# Substitutions in a minibinder against an Aphanomyces astaci protein

The target was the peptide chain release factor domain-containing protein from Aphanomyces astaci.

Target sequence: MDKYQSASSTVSLIHQVLATPQHAADLLRLRHATSHASLWDDPVQAASLLQQLSVLEKRDTVATQLTQTLDDTKELFDMAMDENDVSVLDDCVATVDDAEVTAKNLRAALLLSEPTDPSSCFVEIHAGAGTWRPSFERFH

Starting binder: MDGLSFEEQLEVFKIKLPDLEERHPAEGRAFRVVLNLFENGDISEELMRMAIRGFRRLVEKIEARERAQ

In silico complex, binder last:
């Protein structure tokens, strides 16, 4: 119960950040830049742009999935309470715990990437092993 | 493109990528990142086809430069 409210509040804040004109403008810029025929004339820049686009698109996807997961889990929890199904209730609690961790990690990532943040180190988790870290230097 | 399927083009790319990574680390890492993005479903087959074409052109340019030396 308490974690459901905490997770839902965090997801609401995430959606507010992702609904900003800045986020939409960044997606449009990156989608345009990565659709250009000459993208691969500079492979280091191409990879950086595709990574940046992937990060932003993943954030939108994860936020949508979190909302759907929390909504579905609340409905299932209420049904399991009515039926006294302890196994399903335990599964629901675990699902909300995982969603809250995911939401807090996403919110933290959004705070570190805000344009008004001081110029500080990036920490970014990449899907592939041995991927580069985006830095203040271009990949060359 | 030249009669090779996407899967065949991708396999050739995967075979040649380690050599590029050793000899030209920055460019090799860039294409490794792109391969990882594709395998995670984060970029489309169309974009991966473009990347493979870019990779082949880069390798050809490097090899031509080495022959001229």
């Amino acid at each position: 119960m308490d974690k459901y409210q905490s997770a839902s509040s965090t997801v609401s804040l995430i959606h507010q950040v992702l609904a900003t004109p800045q986020h939409a403008a960044d997606l449009l810029r990156l989608r345009h830049a990565t659709s250009h025929a000459s993208l691969w004339d500079d492979p280091v820049q191409a990879a950086s742009l595709l990574q940046q686009l992937s990060v932003l698109e993943k954030r939108d996807t994860v936020a949508t999935q979190l909302t759907q997961t929390l909504d579905d889990t609340k409905e299932l929890f209420d049904m399991a309470m009515d039926e006294n199904d302890v196994s399903v209730l335990d599964d629901c609690v675990a699902t909300v715990d995982d969603a809250e961790v995911t939401a807090k990690n996403l919110r933290a990532a959004l705070l570190l990437s805000e344009p008004t943040d001081p110029s500080s180190c990036f920490v970014e988790i990449h899907a592939g092993a041995g991927t580069w870290r985006p830095s203040f230097e271009r990949f060359h | 493109m030249d009669g090779l399927s996407f899967e065949e083009q991708l396999e050739v790319f995967k075979i040649k990528l380690p050599d590029l990574e050793e000899r030209h680390p920055a460019e090799g890492r860039a294409f490794r990142v792109v391969l990882n993005l594709f395998e995670n479903g984060d970029i489309s087959e169309e974009l991966m086809r473009m990347a493979i074409r870019g990779f082949r052109r880069l390798v050809e340019k490097i090899e031509a430069r080495e022959r001229a030396q």

All structures and binding outcomes described here were computed, and none was measured.

## Step 1: F31Y, V33T, M50L

The binder received F31Y, V33T and M50L, and its predicted hold on the target became tighter. In helix 2, Y31 kept phenylalanine's contacts with target W40 and P43, while T33, a polar counterpart of valine, stayed against target A47 and Q51. In helix 3, L50 grazed target H36 and W40 as methionine had, and also reached T34. Binder A30 lost contact with target V44. These small differences did not single out a cause, and all three substitutions were carried forward.

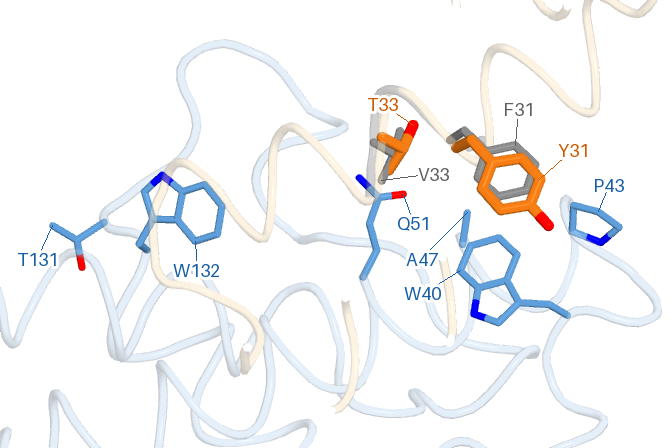
Binder V33T and F31Y near target W40, P43, A47 and Q51, with old side chains gray, new ones orange and target residues blue. Throughout, dashed lines are the polar contacts of just the one model drawn; the text counts only contacts that most of the models share.

## Step 2: L50F

The predicted effect of L50F, judged against the best design so far, was a reduction in binding. Leucine had lightly touched target T34, H36 and W40, whereas phenylalanine reached only W40. Binder A30 regained target V44, but binder E27 lost target P43 and binder L47 lost target L50. The rigid ring may have fitted this edge poorly, so leucine stayed.

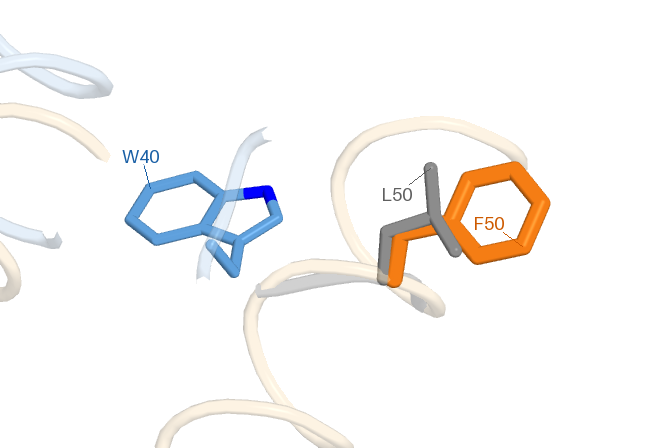
Binder L50F beside target W40, with the old binder laid onto the new pose.

## Step 3: E27L, A30E, D42K

The modelled affinity conferred by E27L, A30E and D42K trailed far behind that of the best design so far. Binder E27 and A30 had rested on target P43, and the binder's loop residue D42 had brushed target S54 and K58. The variant could not be placed reliably and was dropped. Glutamate may have crowded the proline, or lysine may have repelled target K58, but the effects were not separable.

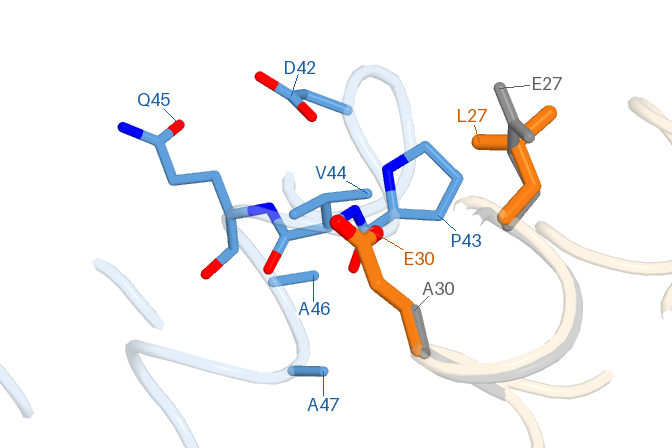
Binder A30E and E27L near target P43, V44 and A47, with the variant laid onto the earlier pose.

## Step 4: Y31I, V34L, D42W

With Y31I, V34L and D42W, predicted affinity worsened sharply, and the variant was discarded. No dependable binding arrangement emerged. Binder Y31 had covered target W40 and P43, and binder V34 had nestled among target W40, A47 and L50. Losing the ring or enlarging the valine could have spoiled this nonpolar fit, as could a bulky tryptophan near target S54 and K58.

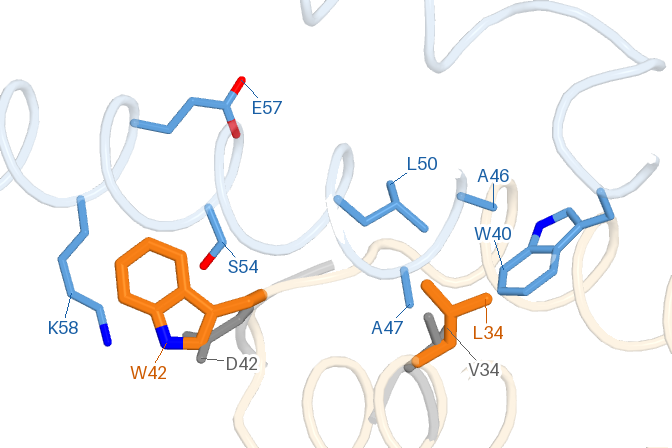
Binder D42W and V34L near target W40, A47, L50, S54 and K58, with the variant laid onto the earlier pose.

## Step 5: A26K, Y31D, L37K

Together, A26K, Y31D and L37K were predicted to be highly detrimental to binding. Binder A26 had skimmed target V44, Y31 had lain against target W40 and P43, and L37 against target L50 and Q51. The variant's placement was uncertain, plausibly because charged groups are costly to bury against largely nonpolar partners. None was kept.

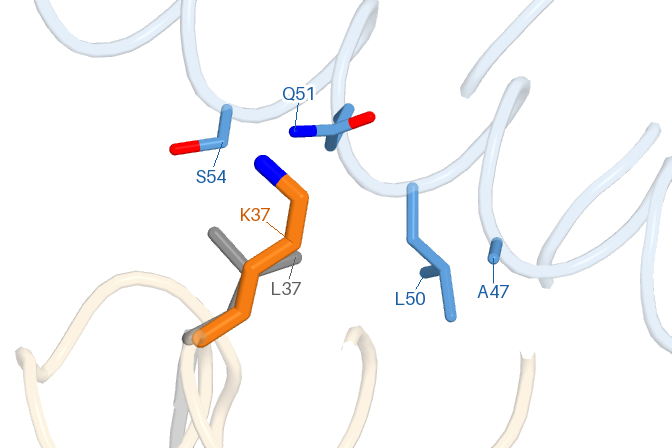
Binder L37K near target A47, L50, Q51 and S54, with the variant laid onto the earlier pose.

## Step 6: A51G

A51G left the binder about equally potent in the prediction. Removing this methyl group from helix 3 weakened contact with target W40, and binder E27 and V34 lost target P43 and L50, respectively. Meanwhile, binder A30 regained target V44, and binder D42 settled against target S54 with a hydrogen bond. Gains and losses may have cancelled, and alanine was retained.

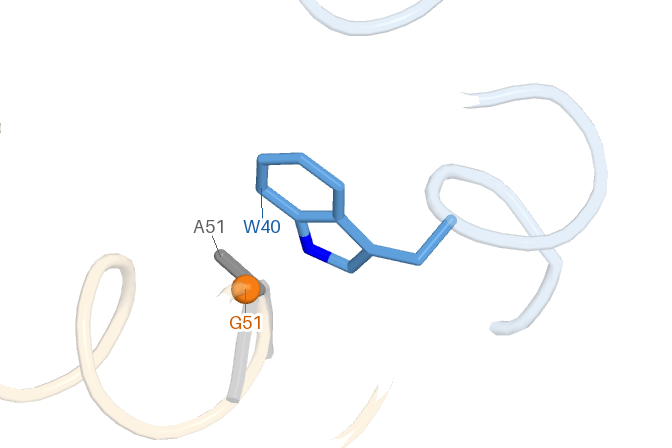
Binder A51G beside target W40.

## Step 7: Y31E

The next change was Y31E, and the computed hold on the target became far looser. Tyrosine had offered a broad ring to target W40 and P43, whereas the glutamate variant found no trustworthy position. Aromatic rings pair well with tryptophan and proline, and a carboxylate probably could not replace that surface. This substitution alone was enough for a large loss, so tyrosine stayed.

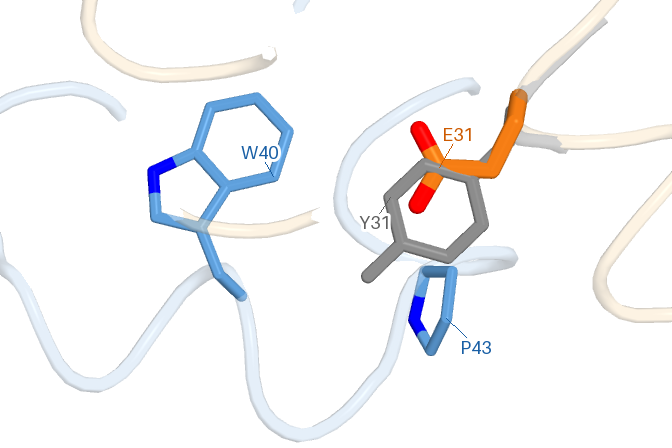
Binder Y31E beside target W40 and P43.

## Step 8: L47H

The predicted effect of L47H on binding was an improvement over the best design so far. From helix 3, leucine had contacted only target L50, while histidine met both L50 and T34. The binder repositioned, and its loop residue I43 also came against target L50. A flat, partly polar ring may have suited the boundary between a leucine and a threonine. H47 was carried forward.

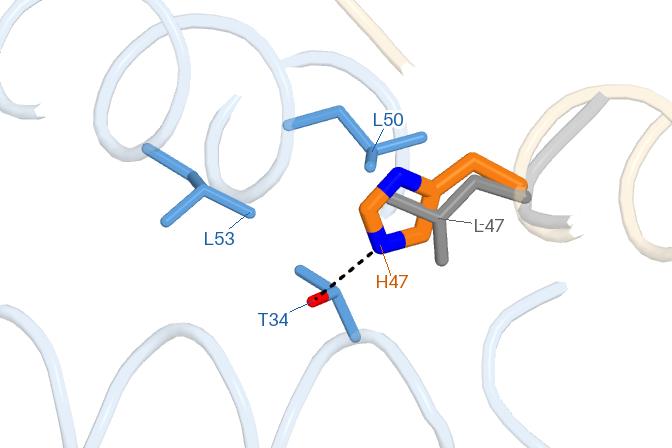
Binder L47H near target T34, L50 and L53, with the old binder laid onto the new pose.

## Step 9: Y31F

The predicted affinity conferred by Y31F roughly equalled that of the best design so far. Phenylalanine met target W40 and P43 just as tyrosine had, suggesting that the ring mattered and the hydroxyl did not. This also hinted that the gain in step 1 owed more to its other substitutions. Y31 remained.

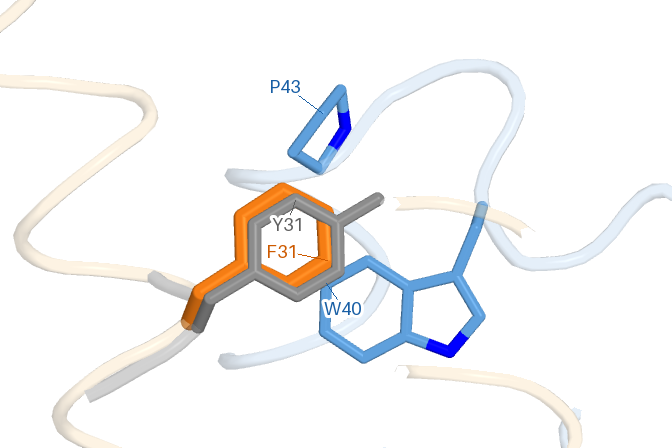
Binder Y31F beside target W40 and P43.

## Step 10: A30G, L37V, R57W

After A30G, L37V and R57W, modelled affinity worsened greatly. The variant had no convincing placement and was set aside. Binder A30 had contacted target P43, and L37 had reached target L50 and Q51, while R57 had no lasting partner. Glycine and valine offer less surface and favor helices less than the residues they replaced, which may have undermined helix 2, though tryptophan could also have contributed.

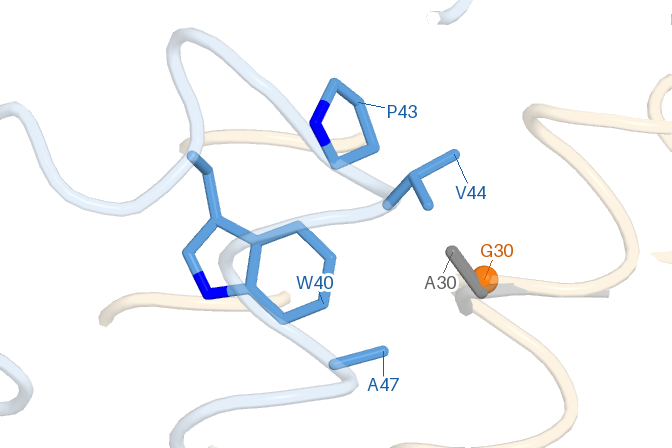
Binder A30G near target W40, P43, V44 and A47, with the variant laid onto the earlier pose.

## Step 11: E27F, A30I, Q69Y

The combination of E27F, A30I and Q69Y was predicted to be strongly detrimental to binding and was rejected. Binder F27 kept the contact with target P43, I30 extended from P43 to target W40 and V44, and position 69 stayed clear of the target. However, the binder moved, its Y31 losing target P43 and its T33 losing target A47. The added bulk may have wedged helix 2 out of its seat.

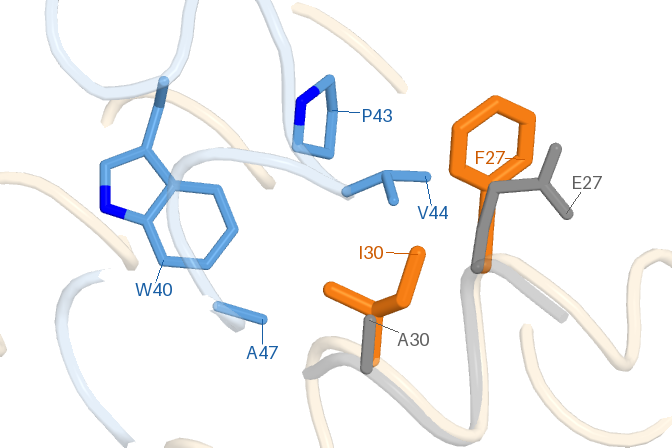
Binder A30I and E27F near target W40, P43, V44 and A47, with the old binder laid onto the new pose.

## Step 12: R65H

R65H rendered the binder about as potent as before in the model. Neither residue at this helix 3 position engaged the target consistently, which probably explained the indifference. Arginine stayed.

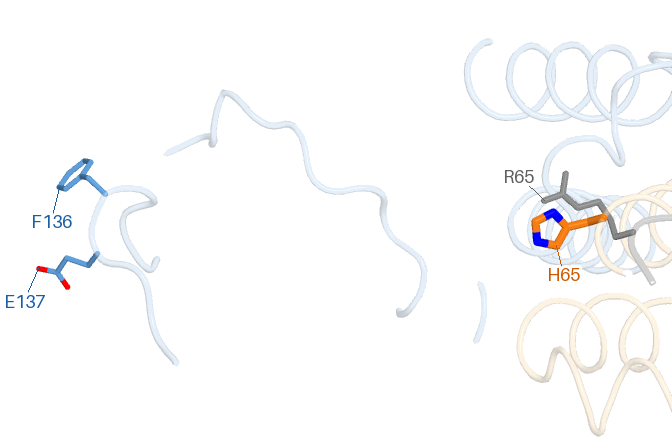
Binder R65H with target F136 and E137.

## Step 13: A26S, R57K, I62T

The changes were A26S, R57K and I62T, and the predicted hold was neither appreciably tighter nor looser. Binder S26 skimmed target V44 as the similarly small alanine had, and positions 57 and 62 remained without stable partners. None was adopted.

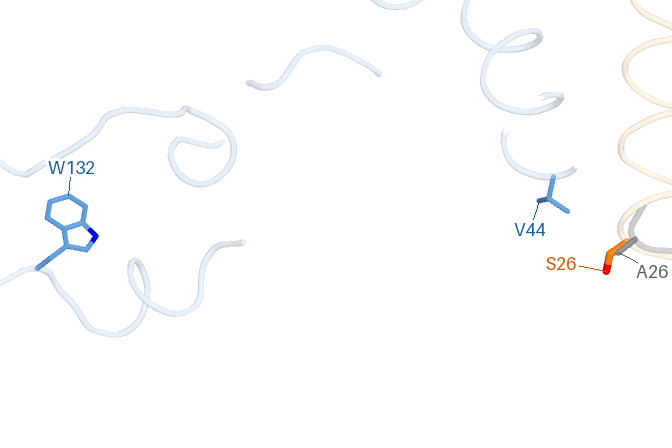
Binder A26S with target V44 and W132.

## Step 14: R23M, L58V, E66I

The computed effect of R23M, L58V and E66I on binding was essentially neutral. None of the original residues had held the target steadily. Now M23 in binder helix 1 leaned on target F139, and binder V58 grazed it, while I66 stayed free. These nonpolar contacts near the end of the target chain apparently added little, and the substitutions were not kept.

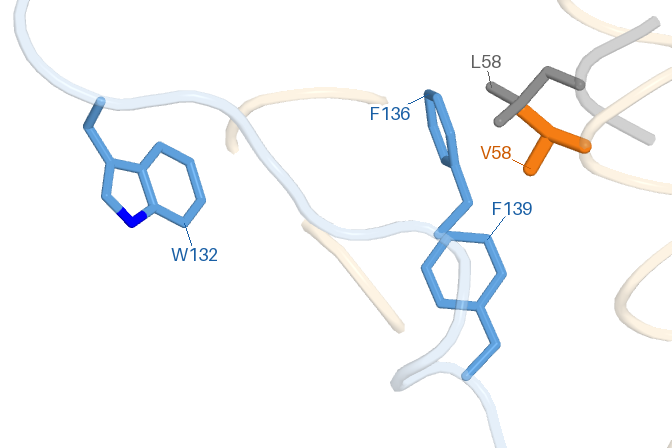
Binder L58V with target W132, F136 and F139.

## Step 15: E66Q

The expected affinity with E66Q about matched that of the best design so far. Neither side chain made persistent target contact from helix 3, so the charge seemed unimportant. Glutamate was retained.

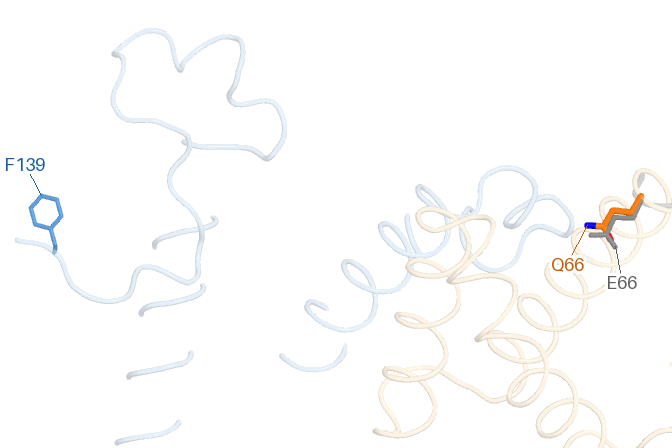
Binder E66Q with target F139.

## Step 16: V34M

With V34M, predicted affinity worsened. Methionine reached the same target residues as valine, namely W40, A47 and L50, but the binder shifted. Its T33 lost target A47, and its L37 and I43 both lost target L50. The longer side chain probably pushed its neighbors away from the surface, so valine stayed.

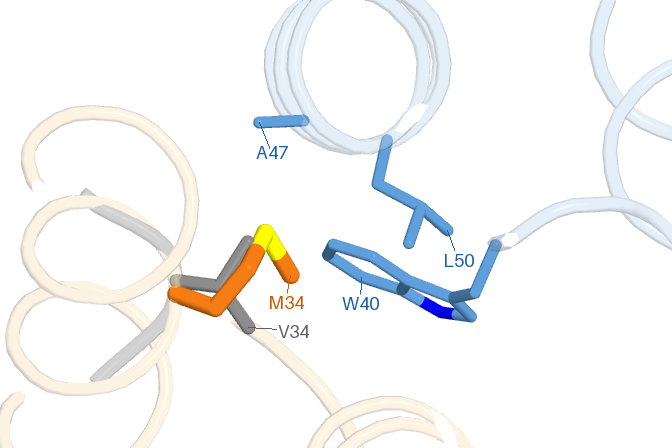
Binder V34M near target W40, A47 and L50, with the old binder laid onto the new pose.

## The resulting design

The best design overall came from step 8 and carried F31Y, V33T, L47H and M50L. It was predicted to bind far better than the starting binder, with a confidently modelled interface.

Final binder: MDGLSFEEQLEVFKIKLPDLEERHPAEGRAYRTVLNLFENGDISEEHMRLAIRGFRRLVEKIEARERAQ

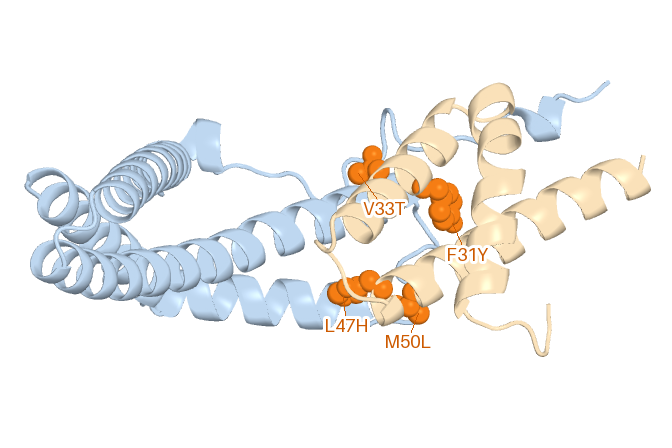
The final complex, with the target pale blue, the binder pale orange and side chains that differ from the start as orange spheres.

## What the target wants from a binder

The predictions favored a close, mostly nonpolar fit over target W40, P43, A47 and L50, supplied largely by binder helix 2. Binder position 31 called for an aromatic ring, either tyrosine or phenylalanine, and position 34 for compact valine rather than methionine. Binder E27 and A30 on target P43, T33 on target A47, and L37 on target L50 and Q51 completed this face. Alanine at 30 and leucine at 37 looked worth preserving, although they were only ever replaced alongside other residues.

In binder helix 3, the predictions preferred histidine at 47, spanning target T34 and L50, with binder I43 alongside. Leucine did better than phenylalanine at binder position 50 and finally rested on target S35. Binder position 51, facing target W40, accepted alanine or glycine.

The models argued against charge on the nonpolar patch, most clearly at binder position 31, and against extra bulk that gained or kept local contacts at its neighbors' expense. Substitutions away from this face, including those reaching target F139, brought no predicted benefit.